The target was the Phage-Barnase-EndoU-ColicinE5/D-RelE like nuclease 2 domain-containing protein.

Target sequence: MDVVKSKNDVSIRLTEERWFHVTEEHSEMAGYYFEVLETVEEPDAIYEGKAGECIAIREIEDGKNIVVVYRELSKEDGFVITAFLTKRKKQFERRRKIWKQ

Starting nanobody, numbered sequentially rather than by an antibody scheme: EVQLLESGGGEVQPGGSLRLSCAASGFTFSDYAMSWYRQAPGKQREWVSIILKLGSTFYAESVKGRFTISRDNAKNTLYLQMSSLRAEDTAVYYCARKRPGAPLGSGSESGQYWGQGTLVTVKP

Predicted starting complex, target first:
């Protein structure tokens, strides 16, 4: 289990169970473990999800974006829910932007 | 051209300390996660530690609490402070620039940039 700080200075956990889930649902993520952590720490933008989760997005190359969905449970604790790659970040831009670089 | 130059290796007694350096050039150092790997004689190269662009650090279980990775972006330099060294730490230590998507545990050179290594010998 590894931890990084969100832009709200909240400790966000990437647990072994969540990482297993990410790679089972999104096999392309298998080599992107630390890029998930970097996206929480240094996103290009963060959008609000329908249930109040945070959707951090970062372009990593060639129009390829890493999307990390995480939740802040308190001012001191949160966790990564899932992550995936996409070329279609525009689908998130209709959502409320809660942080931008 | 990306260049990584390790230094600071040497011979130490068990329990001793060494500080490794890696001088980087040919790229914007601050834009990349940087890592240390090691390869013992007859073994596969293994991941040791990584430092992310904003300074977050992570360690292999075998070195947690004994090794400290750090970076100085103004000097384009990566460091590994090693303490409480053991015979099992004897290896060639390599600096690497992390490529997005490259698995840490693979020992693969595909898509990653590597230095030439610096030898650390911990006497039995």
């Amino acid at each position: 289990m590894d931890v990084v700080k969100s832009k709200n200075d909240v400790s966000i956990r990437l647990t072994e169970e969540r990482w297993f889930h990410v790679t089972e649902e999104h096999s392309e993520m298998a080599g992107y473990y630390f890029e998930v952590l970097e996206t929480v720490e240094e996103p290009d933008a963060i959008y609000e999800g329908k249930a109040g989760e945070c959707i951090a997005i970062r372009e990593i190359e060639d129009g390829k974006n890493i999307v990390v969905v995480y939740r802040e449970l308190s001012k001191e604790d949160g966790f990564v829910i899932t992550a995936f790659l996409t070329k279609r970040k525009k689908q998130f831009e209709r959502r409320r932007k809660i942080w931008k670089q | 051209e990306v260049q990584l130059l390790e230094s600071g290796g040497g011979e130490v007694q068990p329990g001793g300390s060494l500080r490794l350096s890696c001088a980087a050039s040919g790229f914007t150092f601050s834009d990349y996660a940087m890592s240390w790997y090691r390869q013992a004689p007859g073994k596969q190269r293994e991941w040791v530690s990584i430092i992310l662009k904003l300074g977050s650090t992570f360690y292999a279980e075998s070195v947690k609490g004994r090794f400290t990775i750090s970076r100085d972006n103004a000097k384009n330099t990566l460091y590994l402070q090693m303490s409480s060294l053991r015979a099992e730490d004897t290896a060639v230590y390599y600096c690497a620039r992390k490529r997005p998507g490259a698995p840490l545990g693979s020992g693969s050179e595909s898509g990653q940039y590597w230095g030439q290594g610096t030898l650390v010998t911990v006497k039995p």

All structures, and all gains or losses in binding, were computed rather than measured.

Round 1 introduced L54N/R99F, and predicted binding was weaker than for the starting design. In the binder, Leu54 of CDR2 had rested against target Glu41 and Glu42, while Arg99 of CDR3 had only grazed target Glu35. The variant could not be placed reliably on the target, so its contacts were unknown. Losing either the leucine's packing or a positive charge near an acidic surface may have been responsible.

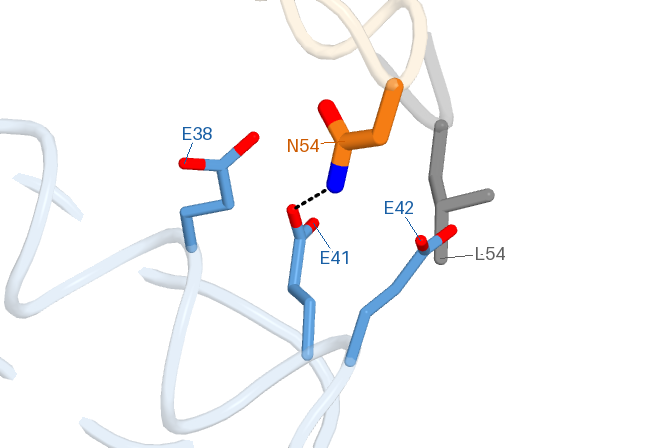
L54N near target Glu38, Glu41 and Glu42, with the old side chain in gray, the new one in orange and target residues in blue. Each close-up shows one of several predicted models, with close polar atoms joined by dashes; the text follows the consensus of the predictions, so the two can differ.

In round 2, S56F/A102V/L104F greatly reduced predicted binding. Binder Ser56 had formed a hydrogen bond with target Glu41, and in CDR3, Ala102 had brushed target Gly31 while Leu104 lay against target Phe34. No dependable pose emerged. Phenylalanine cannot replace the hydrogen bond of a serine hydroxyl, although the added bulk at any of the three sites could also have mattered.

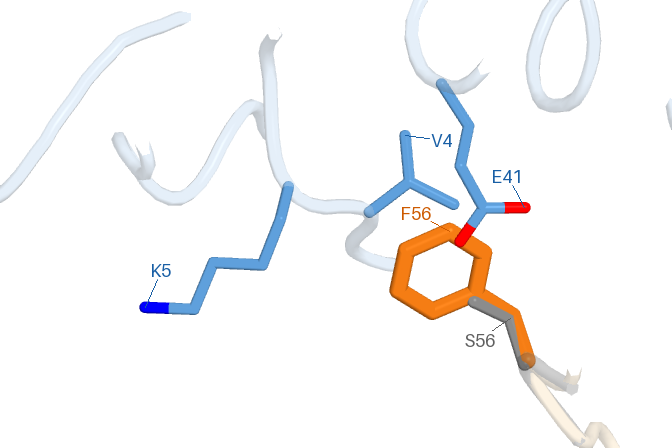
S56F laid onto the earlier design's pose, with target Val4, Lys5 and Glu41.

The pair I50F/A102L, in round 3, gave a much lower predicted affinity. Ile50 of the binder's CDR2 had joined Leu104 and framework Trp47 in packing around Phe34, which projects from a target helix. A rigid ring may have crowded this cluster, or leucine may have been too large for the site beside target Gly31. The modelled complex was too uncertain to distinguish these explanations.

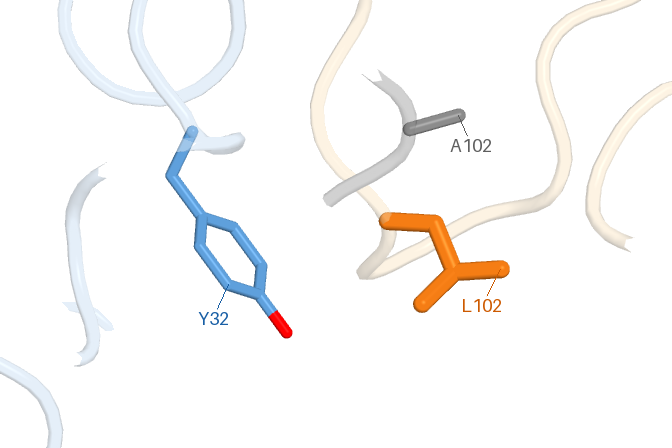
A102L superimposed on the earlier pose, beside target Tyr32.

Round 4 tested L52F/K53R, and predicted binding was improved. Binder Leu52 had contacted target Phe34 and Glu38, and the phenylalanine kept both while also reaching Leu37 on the same helix. Binder Arg53 lost the lysine's packing against target Glu38 but preserved the salt bridge to Glu42, still close to the like charge of target Arg58. Wider coverage of the helix's hydrophobic face was a plausible source of the gain, although the substitutions were not tested separately. Both were carried forward in the best design so far.

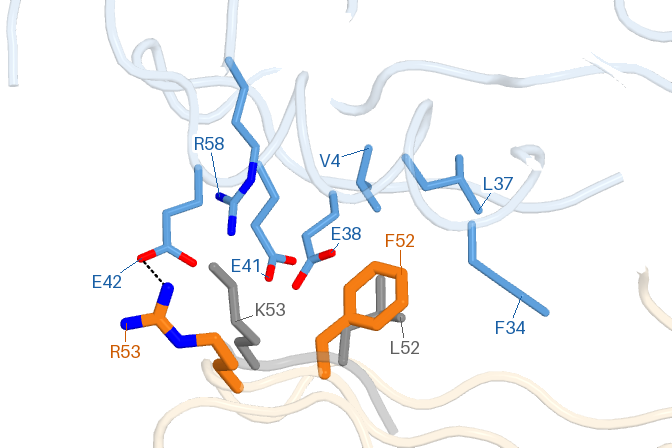
L52F/K53R among target Val4, Phe34, Leu37, Glu38, Glu41, Glu42 and Arg58.

Against this new reference, F52I/R53K/F58Y in round 5 was predicted to impair binding severely. The variant, which had no trustworthy pose, gave up the ring at position 52 and restored Lys53. It also added a hydroxyl to binder Phe58, a CDR2 residue that had packed against target Asp2, Val4, Phe34 and Leu37. Burying a polar group there could have compounded a loss of packing at position 52.

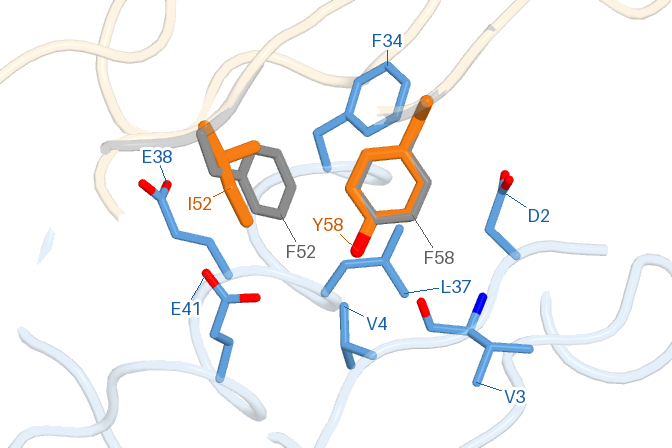
F58Y and F52I laid onto the earlier pose, facing target residues including Val4, Phe34, Leu37 and Glu38.

With I50T/F58M in round 6, predicted binding was far weaker. Both original binder residues had touched target Phe34, and their replacements could not be located with confidence. Threonine is smaller and more polar than isoleucine, and methionine is a flexible chain without a flat ring, so the pair probably loosened the hydrophobic cluster.

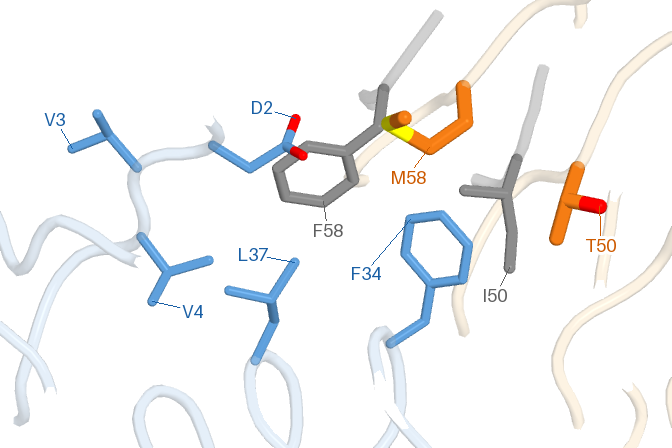
F58M and I50T with target Asp2, Val3, Val4, Phe34 and Leu37.

Round 7 combined R53L/K98R/L104P, and predicted affinity was much lower. Binder Arg53 and Lys98 had formed salt bridges with target Glu42 and Glu35, respectively, and binder Leu104 had leaned on target Phe34. Leucine cannot form the first bridge, arginine changes the geometry available for the second, and proline shortens the side chain while constraining CDR3. Without a reliable pose, the loss could not be apportioned among them.

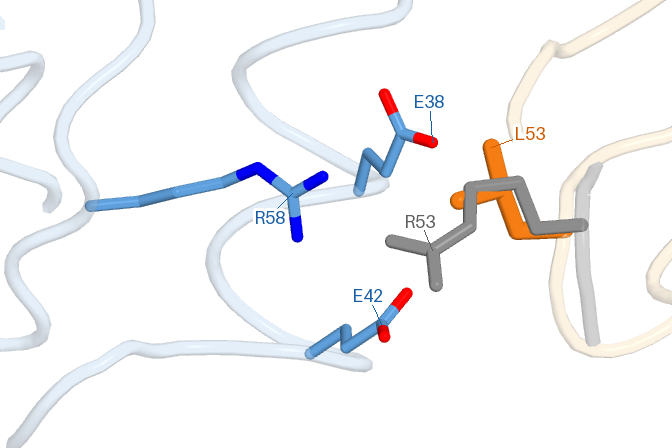
R53L overlaid on the earlier pose, near target Glu38, Glu42 and Arg58.

R53S/G101F followed in round 8 and sharply reduced predicted binding, leaving the binder's placement uncertain. Serine lacks the charge and reach with which binder Arg53 had paired with target Glu42. Binder Gly101 had lain at the edge of contact with target Gly31, Tyr32 and Glu35, where a large ring may have lacked room or disturbed the turn of CDR3.

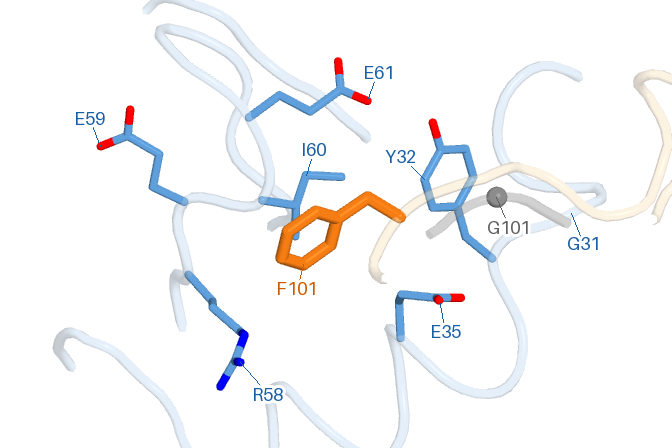
G101F laid onto the earlier pose, with target Gly31, Tyr32, Glu35 and Arg58 through Glu61.

Round 9 introduced A33K/P103R/G107A, and predicted affinity was much higher. Ala33 in the binder's CDR1 had made no lasting contact, whereas Lys33 packed against target Glu35 and Glu38 and formed salt bridges with both. Binder Pro103 had only skimmed target Gly31, while Arg103 packed against target Ala30. Position 107 made no stable contact before or after.

Elsewhere, binder Lys98 gained a hydrogen bond to the backbone of target Gly31 and packing against Phe34, binder Pro100 met target Tyr32, and binder Arg53 was no longer close to target Arg58. Placing a positive charge between two glutamates one helical turn apart offered the clearest explanation, but the CDR3 substitutions may have shared in the gain. All three were retained in the best design so far.

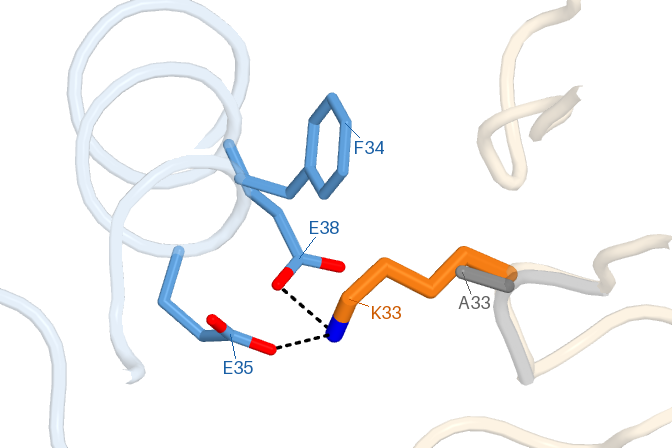
A33K beside target Phe34, Glu35 and Glu38.

In round 10, K33P/R103L/A107P altered the same positions and made predicted binding far weaker. Proline could not supply the salt bridges from binder Lys33 to target Glu35 and Glu38, and leucine removed a second positive charge, beside target Ala30. The two prolines might also have distorted their loops, though no credible pose was available to show this.

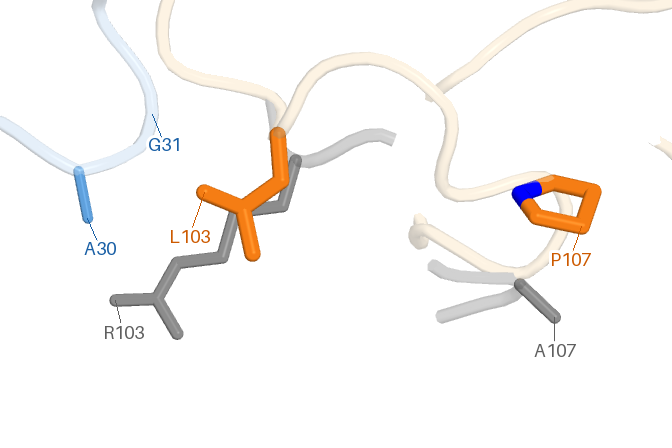
R103L and A107P with target Ala30 and Gly31.

For F52L/S106D in round 11, predicted affinity was lower. Binder Phe52 had packed against target Phe34, Leu37 and Glu38, but leucine only brushed these residues and Glu41. Position 106 had no persistent contact as either serine or aspartate. Binder Lys98 and Pro100 lost their packing against target Phe34 and Tyr32, and binder Arg53 again approached target Arg58. These changes suggested that leucine filled the site less well than the aromatic ring.

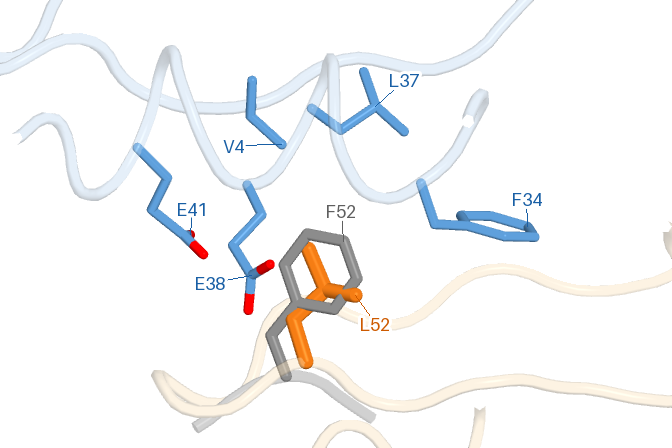
F52L opposite target Val4, Phe34, Leu37, Glu38 and Glu41.

Round 12 paired K33R/F58K and was predicted to impair binding greatly. Arginine kept the positive charge facing target Glu35 and Glu38, whereas lysine put a charge where binder Phe58 had covered target Phe34 and Leu37. Even with target Asp2 nearby, burying that charge was probably costly. The pose was unresolved, however, and a poor fit of the arginine could not be excluded.

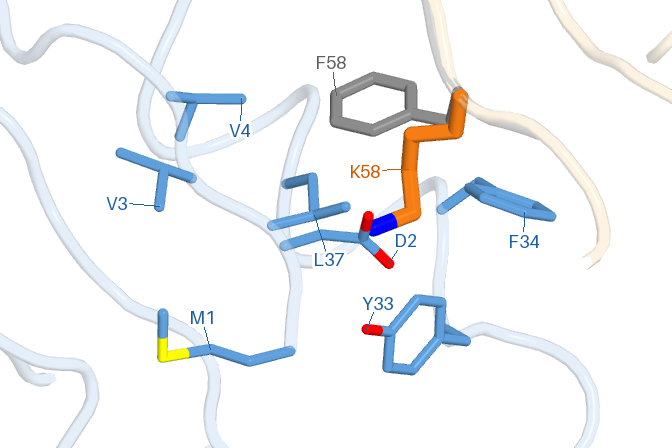
F58K superimposed on the earlier pose, near target residues including Asp2, Val4, Phe34 and Leu37.

After K33L/F52L/A102I in round 13, predicted binding was greatly reduced. Binder Leu33 made only glancing contact with target Phe34, Glu35 and Glu38, and both of the lysine's salt bridges were gone. Binder Leu52 still packed against target Phe34 and Glu38 but not Leu37, and Ile102, like the alanine, merely grazed target Gly31. Binder Lys98 also lost its packing against target Phe34. A new salt bridge from binder Arg53 to target Glu38 apparently did not compensate.

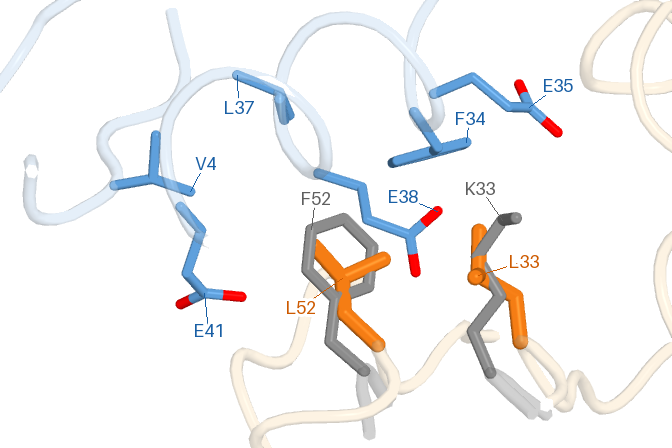
F52L and K33L with target Val4, Phe34, Glu35, Leu37, Glu38 and Glu41.

Round 14 tested F52M/G101V, for which predicted binding was much weaker. Binder Met52 kept contact with target Glu38 but lost Phe34 and Leu37, and Val101 lacked even the glycine's light contacts. The binder shifted on the target, separating its Lys98 from target Gly31 and Phe34 and its Pro100 from target Tyr32. Either the missing ring or a branched residue in place of a flexible glycine could have caused the shift.

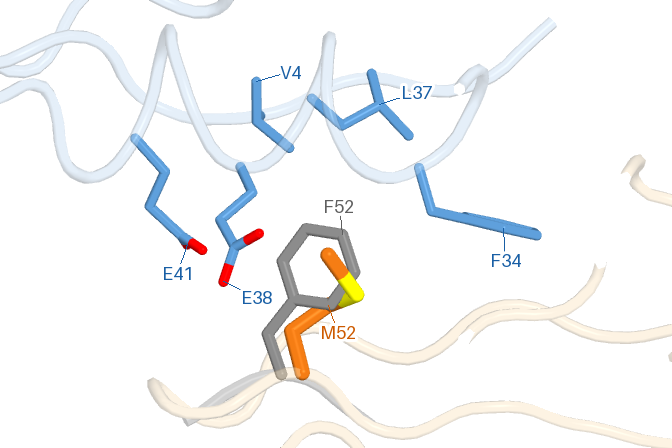
F52M near target Val4, Phe34, Leu37, Glu38 and Glu41.

In round 15, S56V/F58Y/G101A left predicted affinity far lower. Valine removed the hydroxyl that had bonded to target Glu41, tyrosine added one near target Phe34 and Leu37, and alanine added a methyl group near target Gly31. No reliable pose showed which mattered. Each of these binder positions had been altered in an earlier unfavorable variant, but always alongside others.

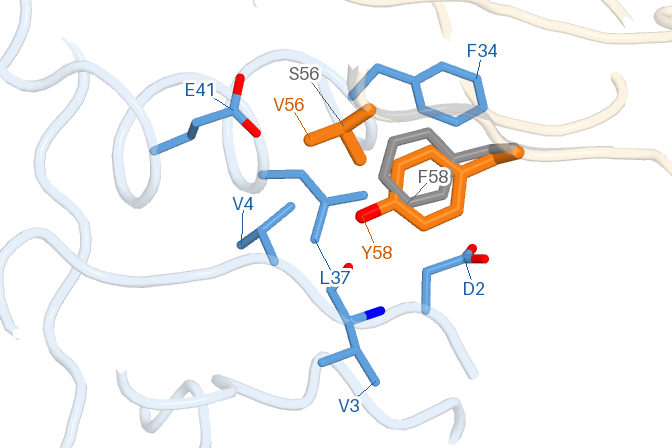
F58Y and S56V overlaid on the earlier pose, with target Asp2, Val3, Val4, Phe34, Leu37 and Glu41.

The substitutions F52N/F58L/R99Y of round 16 were predicted to impair binding severely. They removed both CDR2 rings that had covered target Phe34 and Leu37, together with a binder arginine lying loosely beside target Glu35 and Glu61. The complex could not be modelled with confidence, but reduced hydrophobic coverage and poorer charge complementarity were both plausible causes.

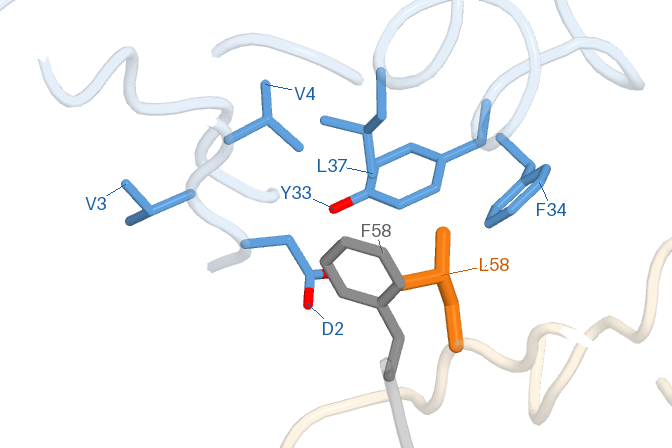
F58L among target Asp2, Val3, Val4, Tyr33, Phe34 and Leu37.

Round 17 introduced S106D/G111S/Q112H, and predicted binding was stronger. None of these CDR3 positions held a stable contact with the target before or after. Binder Lys33 and Lys98 actually lost packing against target Glu38 and Phe34, respectively, so the contacts did not explain the gain. The presence of S106D here lent some support to F52L as the liability in round 11. All three substitutions were kept.

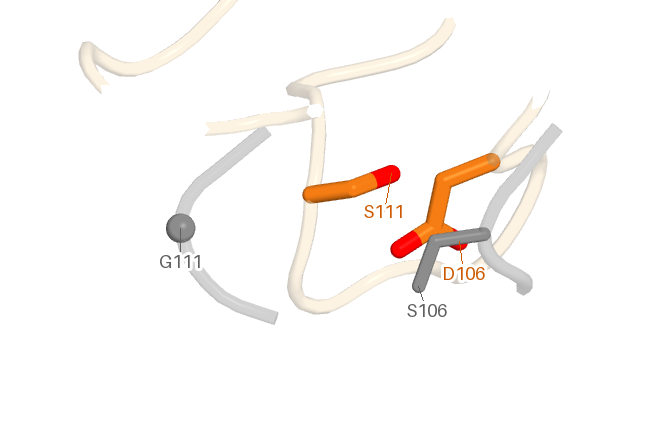
S106D and G111S, with no target residue near enough to be drawn.

The best design overall was that of round 17, which carried A33K/L52F/K53R/P103R/S106D/G107A/G111S/Q112H. Its predicted binding was far stronger than that of the starting nanobody, and its interface was modelled with confidence.

Final sequence: EVQLLESGGGEVQPGGSLRLSCAASGFTFSDYKMSWYRQAPGKQREWVSIIFRLGSTFYAESVKGRFTISRDNAKNTLYLQMSSLRAEDTAVYYCARKRPGARLGDASESSHYWGQGTLVTVKP

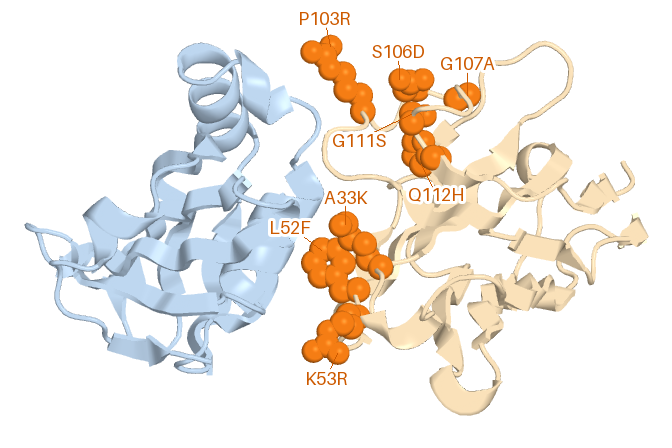
The whole final complex, with the target in pale blue, the binder in pale orange and side chains that differ from the start as orange spheres.

Taken together, the predictions favored a binder that enclosed target Phe34 and Leu37 in hydrophobic side chains and met the surrounding glutamates with positive charge. Binder Trp47, Ile50, Phe52, Phe58 and Leu104 formed the hydrophobic center, with phenylalanine preferred at positions 52 and 58. Around it, binder Lys33 paired with target Glu35 and Glu38, Lys98 with target Glu35 and the Gly31 backbone, and Arg53 with target Glu42. The rim was completed by the small hydrogen-bonding Ser56 at target Glu41, by Leu54 against target Glu41 and Glu42, and by Arg103 against target Ala30.

The predictions disfavored variants that replaced either phenylalanine, even with tyrosine at position 58, or that removed the charge at binder position 33 or 53. The same held for changing the binder's Ile50, making Ser56 hydrophobic, enlarging Gly101 or Ala102, or introducing proline at position 33, 104 or 107. Because every round changed several residues, these preferences were better supported as a pattern than as rules for single positions.